# Shaping a minibinder for an acidic protein surface

A surface rich in carboxylates poses an awkward problem: water already solvates it well, so a binder must repay the cost of displacing that water. The site considered here, on a pyridoxamine 5'-phosphate oxidase family protein from Chloroflexota, mixes such groups with small nonpolar side chains.

Target sequence: MPREIPVSDGFPPSERTRVRRLPERGLYERNEIYPVVDAALTCTVAYLLDGRPMATPTAHWRDGDHLYWHGSAASRFLKRVVGTEVCVSIHLTDGIVLARSGFDSSMNYRSATLFGICEEITGVEKVAQLDVFVEKLVPGRSKELRASHDKELKATTMLGMKISEASGKIRDGGVHDNEEDAGEKIWAGVLELESRFTKLIPDGDTPVIAAPSQILEQMIGKKI

Starting 64-residue minibinder: MREIKDPEDQRRVIRPVFEAMKRNGIKTAKGLAEKRGFTPEHIEDLERLLRAQGMTLPAFEAAA

This is the structural model for those sequences.
Amino acid sequence: MPREIPVSDGFPPSERTRVRRLPERGLYERNEIYPVVDAALTCTVAYLLDGRPMATPTAHWRDGDHLYWHGSAASRFLKRVVGTEVCVSIHLTDGIVLARSGFDSSMNYRSATLFGICEEITGVEKVAQLDVFVEKLVPGRSKELRASHDKELKATTMLGMKISEASGKIRDGGVHDNEEDAGEKIWAGVLELESRFTKLIPDGDTPVIAAPSQILEQMIGKKI
Amino acid sequence: MREIKDPEDQRRVIRPVFEAMKRNGIKTAKGLAEKRGFTPEHIEDLERLLRAQGMTLPAFEAAA
Repeated sequence: MPREIPVSDGFPPSERTRVRRLPERGLYERNEIYPVVDAALTCTVAYLLDGRPMATPTAHWRDGDHLYWHGSAASRFLKRVVGTEVCVSIHLTDGIVLARSGFDSSMNYRSATLFGICEEITGVEKVAQLDVFVEKLVPGRSKELRASHDKELKATTMLGMKISEASGKIRDGGVHDNEEDAGEKIWAGVLELESRFTKLIPDGDTPVIAAPSQILEQMIGKKI
Repeated sequence: MREIKDPEDQRRVIRPVFEAMKRNGIKTAKGLAEKRGFTPEHIEDLERLLRAQGMTLPAFEAAA
């Protein structure tokens, strides 16, 4: 690109990360991108395997400038991409924008695209990052859980990457119709979509002998 | 675990351990093993990272 986009604390856009269509939606600062990454509970990891594109949905968490994810050790394909570049896609749908025409209808969303070199996370970093993952799910929960057994650690593959390039894209607006459509007797507006925690459902297969702690009750009603 | 030489990467690995110790009231390597599942190899790796940063577990406990 002949002209640089200024970025003060983030990821200056590259050829592959620059948002070209509707460039005003492009986000390149850490304080714009990382909230999207952190709001989502899951992401999609895209990679090449034997020259073929692959995509794997997984739970993720961020710690500083590193992104982490895990799966069972039986997921051998993920280990095969260690040392190679991956792309992580994060997307949250927040609503349907219903214009008076199909052409002007759209979605509200929060998205991020992240790049880095895939690493296998082992040793002391792995055991510590399991607590970070649990804390991302429910703050305070990690101290309520028993310690992981060595067999459990070995049964899980943990992967991660330093985030080397990234961009975000957000739409949170209303309808942008043609003015010619204002006379049409067609409802227009935003149909909002929310994901939120609603209730605690005790394990039905094994008797639950403890009441949920306050930290679990405090999750009820929180939006993603 | 491979030796981590970059000081920033060393701190990245250490910090969540200290946060876990604080959350659980852990002040010792024994506590990490018993409460958070650290193996002796994990403790050796942690101590190596701490030495590279000029720290020890007692230094963390003394700050508390």

All structures and binding outcomes here are computed predictions, not measurements. Each design alters the incumbent, the best binder so far, and is compared with it. Target residues are labelled as such; all others belong to the binder.

## 1. Arginine 12 to serine

With arginine 12 changed to serine, the variant is predicted to bind far less strongly than the incumbent. Arg12, in helix 1, forms a salt bridge with target Glu125 and hydrogen bonds with target His66 and Tyr68. Serine, apparently too short, only grazes the surface.

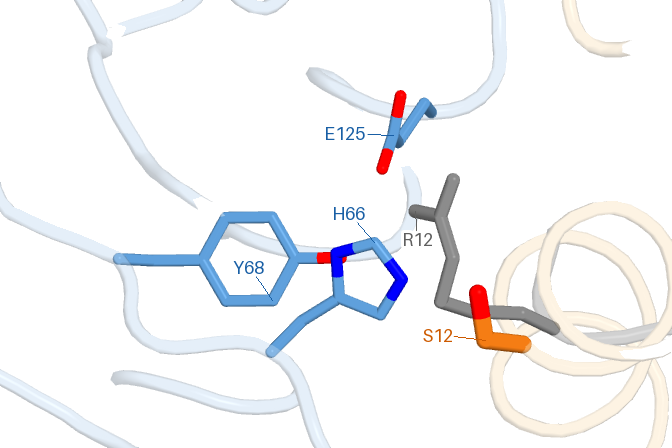
Arginine 12 (gray, old) to serine (orange, new), with target His66, Tyr68 and Glu125 (blue). Here and below, any dashes link polar atoms that lie close in one sampled model; only those that persist from model to model count as bonds in the text.

## 2. Proline 16 to isoleucine, histidine 42 to leucine

Introducing isoleucine for proline 16 and leucine for histidine 42 decreases predicted affinity. In helix 1, Ile16 extends proline's contact with target Ala128 to target Asp63 and Gln129. In helix 3, Leu42 still meets target Gly123 and Val124 but loses target Val127. Either change could be responsible.

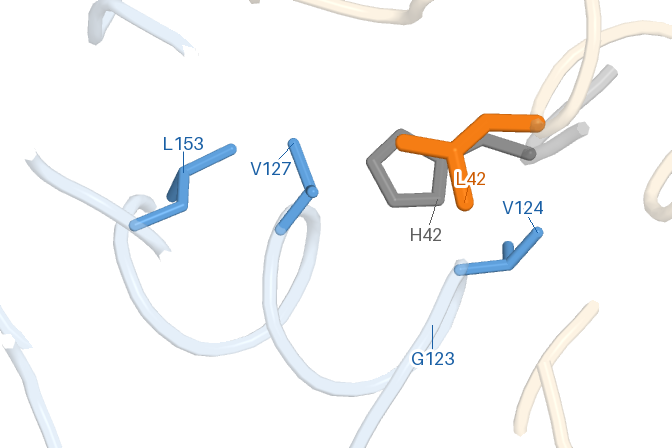
Histidine 42 to leucine, with target Gly123, Val124, Val127 and Leu153.

## 3. Histidine 42 to arginine

Changing histidine 42 to arginine is expected to weaken binding. Arginine gains a salt bridge to target Asp150 but gives up histidine's contact with target Val124. A new charge pair, it seems, need not repay the loss of a well-fitted ring.

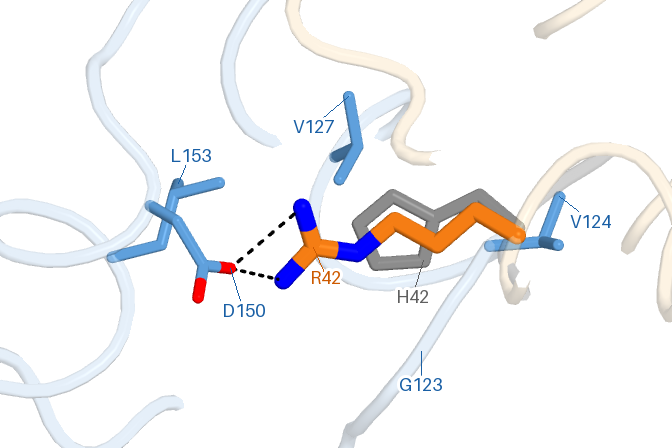
Histidine 42 to arginine, with target Gly123, Val124, Val127 and Asp150.

## 4. Valine 13 to leucine, arginine 36 to glutamine

The variant combining valine 13 to leucine with arginine 36 to glutamine is modelled as binding far more weakly. Leu13 rests against target Glu125, as valine does. Gln36, in helix 2, loses arginine's salt bridge to target Asp131 and its hydrogen bonds to the backbone of target Ser142 and Leu145. That loss is the likelier cause, though the changes are not separated.

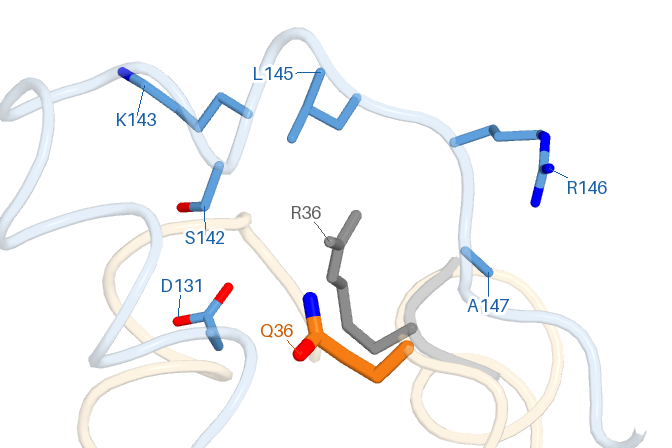
Arginine 36 to glutamine, with target Asp131, Ser142, Leu145 and their neighbours.

## 5. Alanine 20 to phenylalanine

Introducing phenylalanine for alanine 20 sharply decreases predicted affinity. Alanine, in helix 1, only brushes target Asp131; the ring presses against it, and Pro16 loses contact with target Ala128. Nonpolar bulk may shield the carboxylate from water while pushing the helix away.

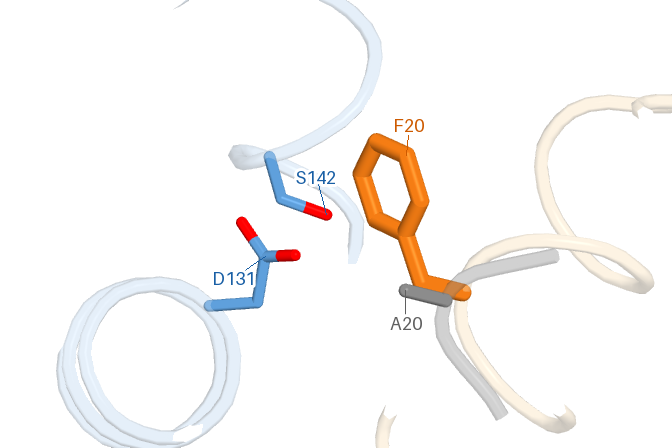
Alanine 20 to phenylalanine, with target Asp131 and Ser142.

## 6. Asparagine 24 to histidine, lysine 35 to glutamate

Together, asparagine 24 to histidine and lysine 35 to glutamate are expected to improve binding, and both enter the incumbent. His24, in helix 1, keeps asparagine's contact with target Lys143 and adds hydrogen bonds to target Asp131 and Ser142. Arg23 also gains a salt bridge to target Asp131. Position 35, in helix 2, hardly reaches the target before or after, so histidine is the more plausible contributor, though it is not tested alone.

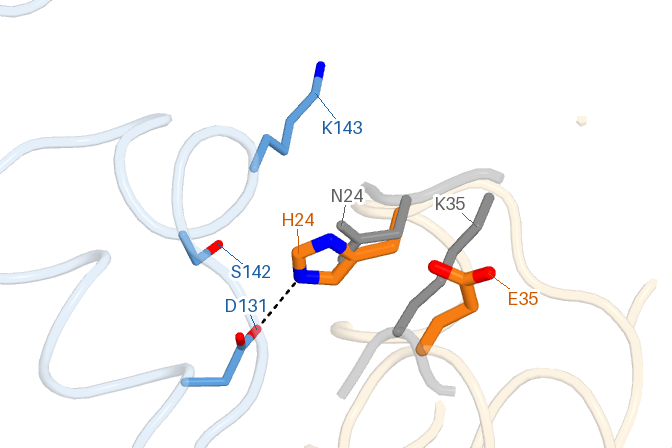
Asparagine 24 to histidine and lysine 35 to glutamate, with target Asp131, Ser142 and Lys143.

## 7. Phenylalanine 38 to tyrosine

With phenylalanine 38 changed to tyrosine, the variant is predicted to bind more strongly and becomes the incumbent. Either ring lies against target Val124 and Val127 from this loop position, so the direct contacts do not explain the gain. A small repositioning might: Thr39 now meets target Asp150, and Arg12 recovers a hydrogen bond to target Tyr68 lost in design 6.

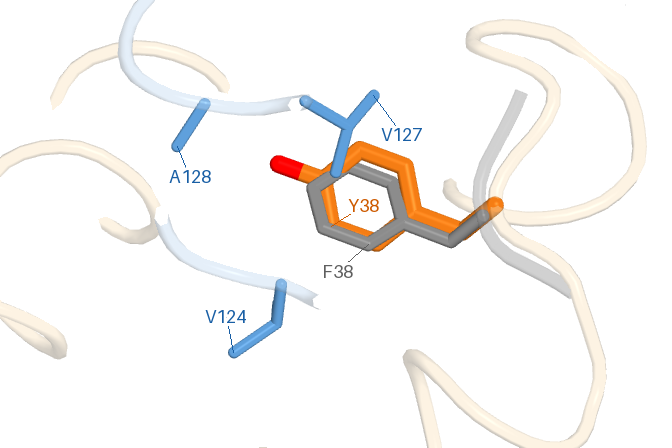
Phenylalanine 38 to tyrosine, with target Val124, Val127 and Ala128.

## 8. Proline 16 to valine

Introducing valine for proline 16 increases predicted affinity, and the change is kept. Both residues sit against target Ala128, but valine has the backbone NH that proline lacks, which may make helix 1 more regular. Elsewhere, Asp45 gains a hydrogen bond to the backbone of target Val124, while Arg23 loses its salt bridge to target Glu135 and hydrogen bond to target Ser142.

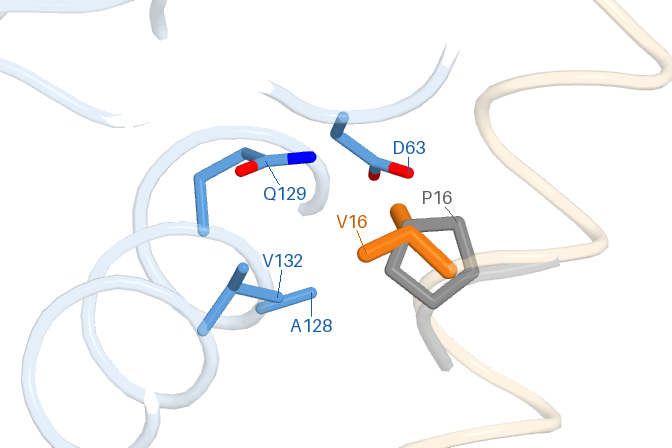
Proline 16 to valine, with target Asp63, Ala128, Gln129 and Val132.

## 9. Aspartate 45 to glutamine

Changing aspartate 45 to glutamine is expected to leave binding about as it is, so the incumbent stays. From helix 3, both side chains touch target Val124 and hydrogen-bond to its backbone, suggesting that the negative charge is dispensable.

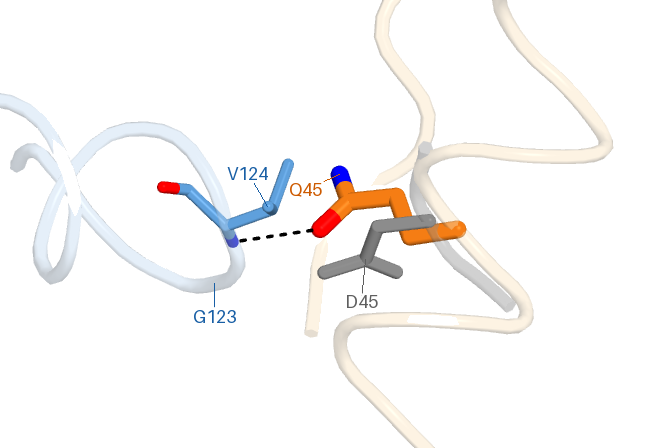
Aspartate 45 to glutamine, with target Gly123 and Val124.

## 10. Arginine 2 to leucine

The arginine 2 to leucine variant is modelled as binding about as strongly as the incumbent and is not adopted. It loses a hydrogen bond to the backbone of target Glu120. Made from a terminal loop that may be mobile, this bond seems to be worth little.

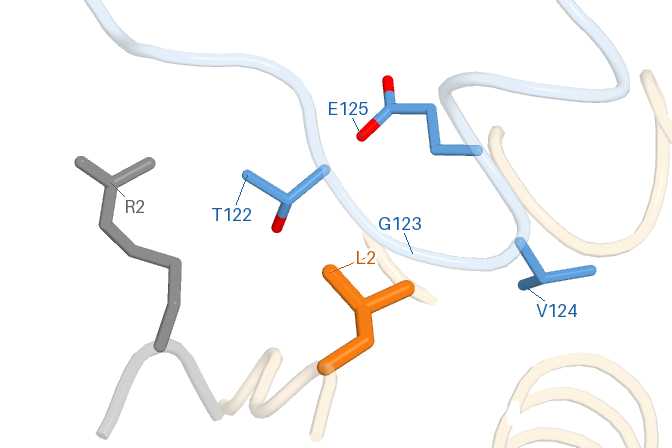
Arginine 2 to leucine, with the old binder overlaid on the new pose beside target Thr122, Gly123, Val124 and Glu125.

## 11. Valine 16 to isoleucine

Introducing isoleucine for valine 16 decreases predicted affinity. Contact with target Ala128 remains, but the longer side chain also reaches target Asp63. One extra carbon may be enough to crowd that carboxylate without offering it a polar partner.

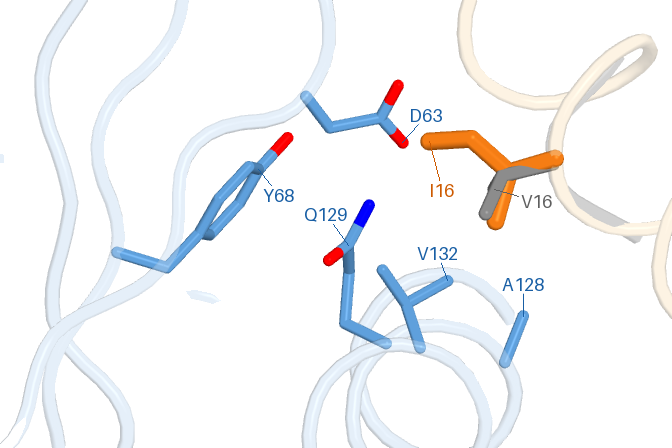
Valine 16 to isoleucine, with target Asp63, Ala128 and their neighbours.

## 12. Arginine 12 to leucine

Changing arginine 12 to leucine is expected to weaken binding greatly. Leucine still leans on target His66 but loses both hydrogen bonds and the salt bridge. New salt bridges elsewhere, to target Glu125 and Lys162, do not compensate. Together with the serine result, this suggests that the position needs both reach and polar chemistry.

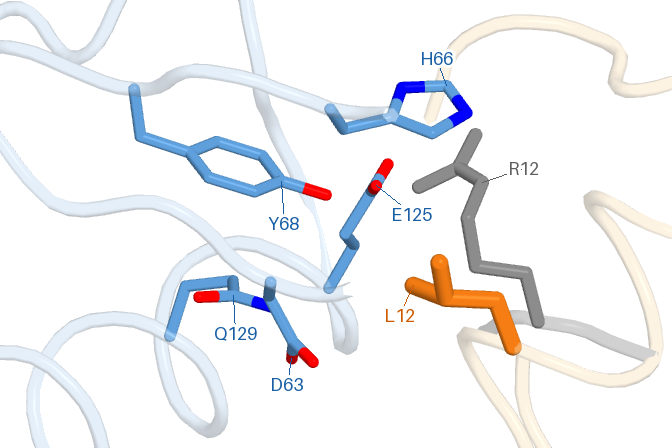
Arginine 12 to leucine, with target His66, Tyr68, Glu125 and their neighbours.

## 13. Aspartate 45 to glutamate

With aspartate 45 changed to glutamate, predicted binding roughly matches that of the incumbent, which is retained. Glutamate preserves both the packing and the backbone hydrogen bond at target Val124, so extra length appears tolerable.

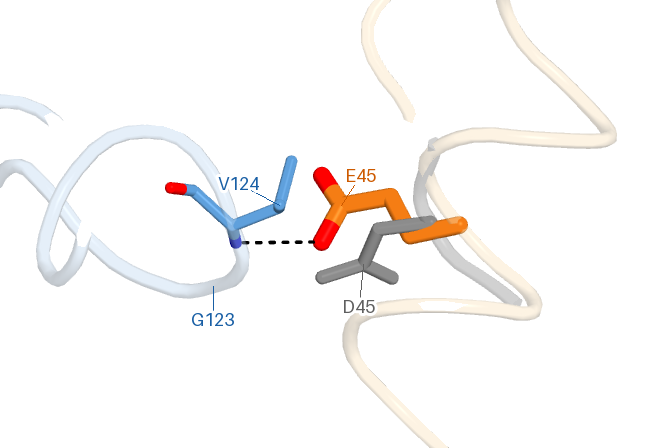
Aspartate 45 to glutamate, with target Gly123 and Val124.

## 14. Aspartate 45 to valine

Introducing valine for aspartate 45 lowers computed affinity. Valine touches target Val124, but its side chain cannot make the hydrogen bond. Aspartate, glutamine and glutamate all offer an acceptor oxygen, which is probably what matters here.

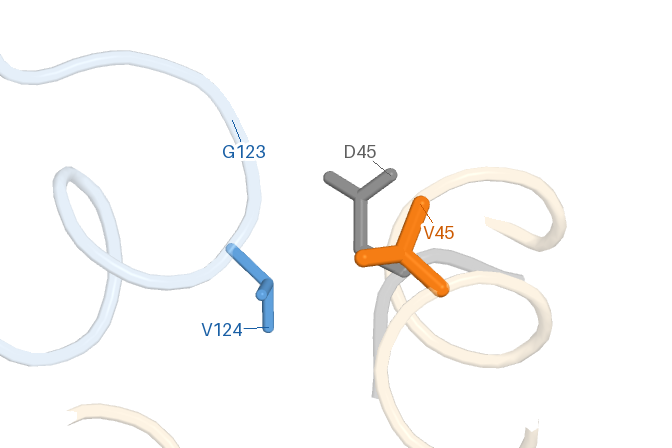
Aspartate 45 to valine, with target Gly123 and Val124.

## 15. Glutamate 35 to tyrosine, leucine 46 to glutamate

Pairing glutamate 35 to tyrosine with leucine 46 to glutamate is expected to weaken binding greatly. In the incumbent, Glu35 only skims target Ala147, and Leu46, in helix 3, skims target Val124. The variant cannot be placed reliably, so its contacts offer no explanation. A charge replacing leucine might disturb the binder's own fold, but that is conjecture.

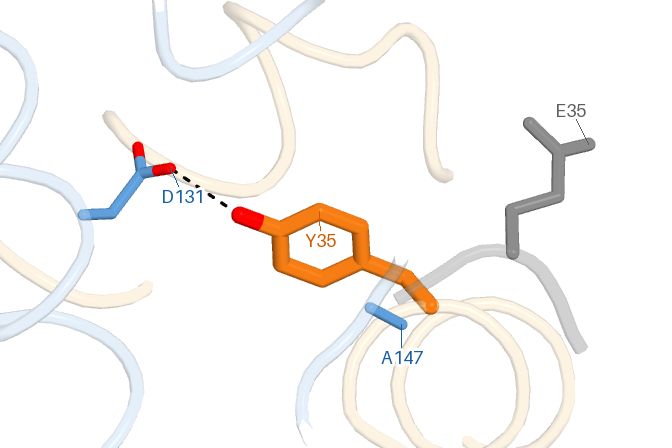
Glutamate 35 to tyrosine, with target Asp131 and Ala147.

## 16. Alanine 20 to phenylalanine, arginine 36 to proline

The variant with alanine 20 changed to phenylalanine and arginine 36 to proline is predicted to bind far less strongly. Phe20 presses on target Ala128 and Asp131, while Pro36 keeps contact with target Ala147 but loses the salt bridge to target Asp131. Phenylalanine alone is costly in design 5, and proline may additionally distort helix 2.

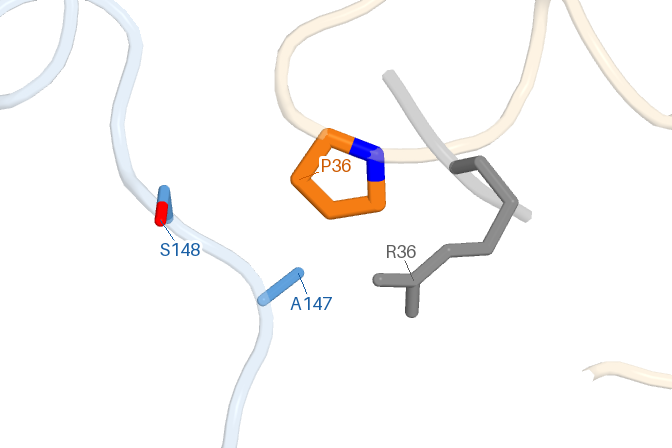
Arginine 36 to proline, with the old binder overlaid on the new pose beside target Ala147 and Ser148.

## 17. Histidine 24 to methionine

Introducing methionine for histidine 24 decreases predicted affinity. Packing against target Ser142 and Lys143 survives, but target Asp131 loses both its hydrogen bond from His24 and its salt bridge from Arg23. Filling the space is apparently not enough.

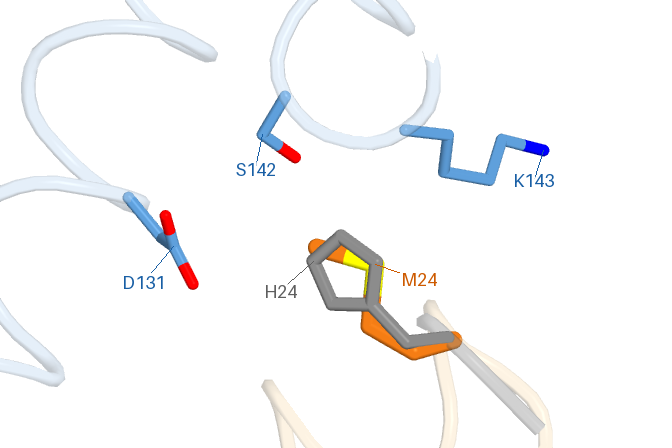
Histidine 24 to methionine, with target Asp131, Ser142 and Lys143.

## 18. Arginine 2 to glutamate, valine 16 to isoleucine

Changing arginine 2 to glutamate and valine 16 to isoleucine is expected to weaken binding. Glu2 loses the hydrogen bond to the backbone of target Glu120, and Ile16 spreads onto target Asp63 and Gln129. Design 11 suggests that isoleucine could account for the decline, although glutamate may contribute.

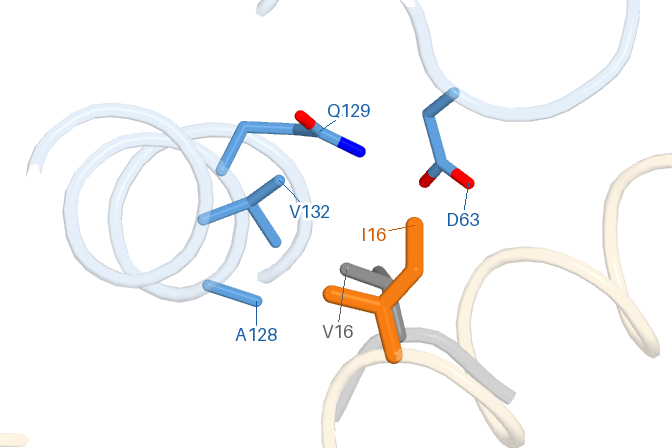
Valine 16 to isoleucine, with target Asp63, Ala128, Gln129 and Val132.

## What this target wants from a binder

The best overall is design 8, predicted to bind far more strongly than the start, with a confidently modelled interface. It carries asparagine 24 to histidine, lysine 35 to glutamate, phenylalanine 38 to tyrosine and proline 16 to valine.

Final sequence: MREIKDPEDQRRVIRVVFEAMKRHGIKTAKGLAEERGYTPEHIEDLERLLRAQGMTLPAFEAAA

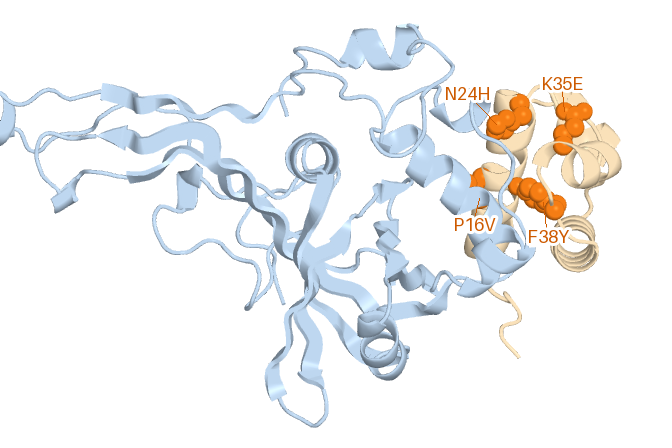
The final complex, with the target pale blue, the binder pale orange and side chains that differ from the start as orange spheres.

The predictions favor polar partners at two places: Arg12 for target His66, Tyr68 and Glu125, and the group of Arg23, His24 and Arg36 around target Asp131. Over target Val124 and Val127, they favor the rings of Tyr38 and His42, with a hydrogen-bond acceptor at position 45 for the nearby target backbone. A compact valine suits position 16, opposite target Ala128, while position 2 tolerates leucine.

They argue against short or nonpolar replacements for Arg12, nonpolar side chains at positions 24 and 45, and added bulk at positions 16 and 20. On this surface, extra contact with a carboxylate tends to be predicted as a liability when the binder offers it only hydrocarbon.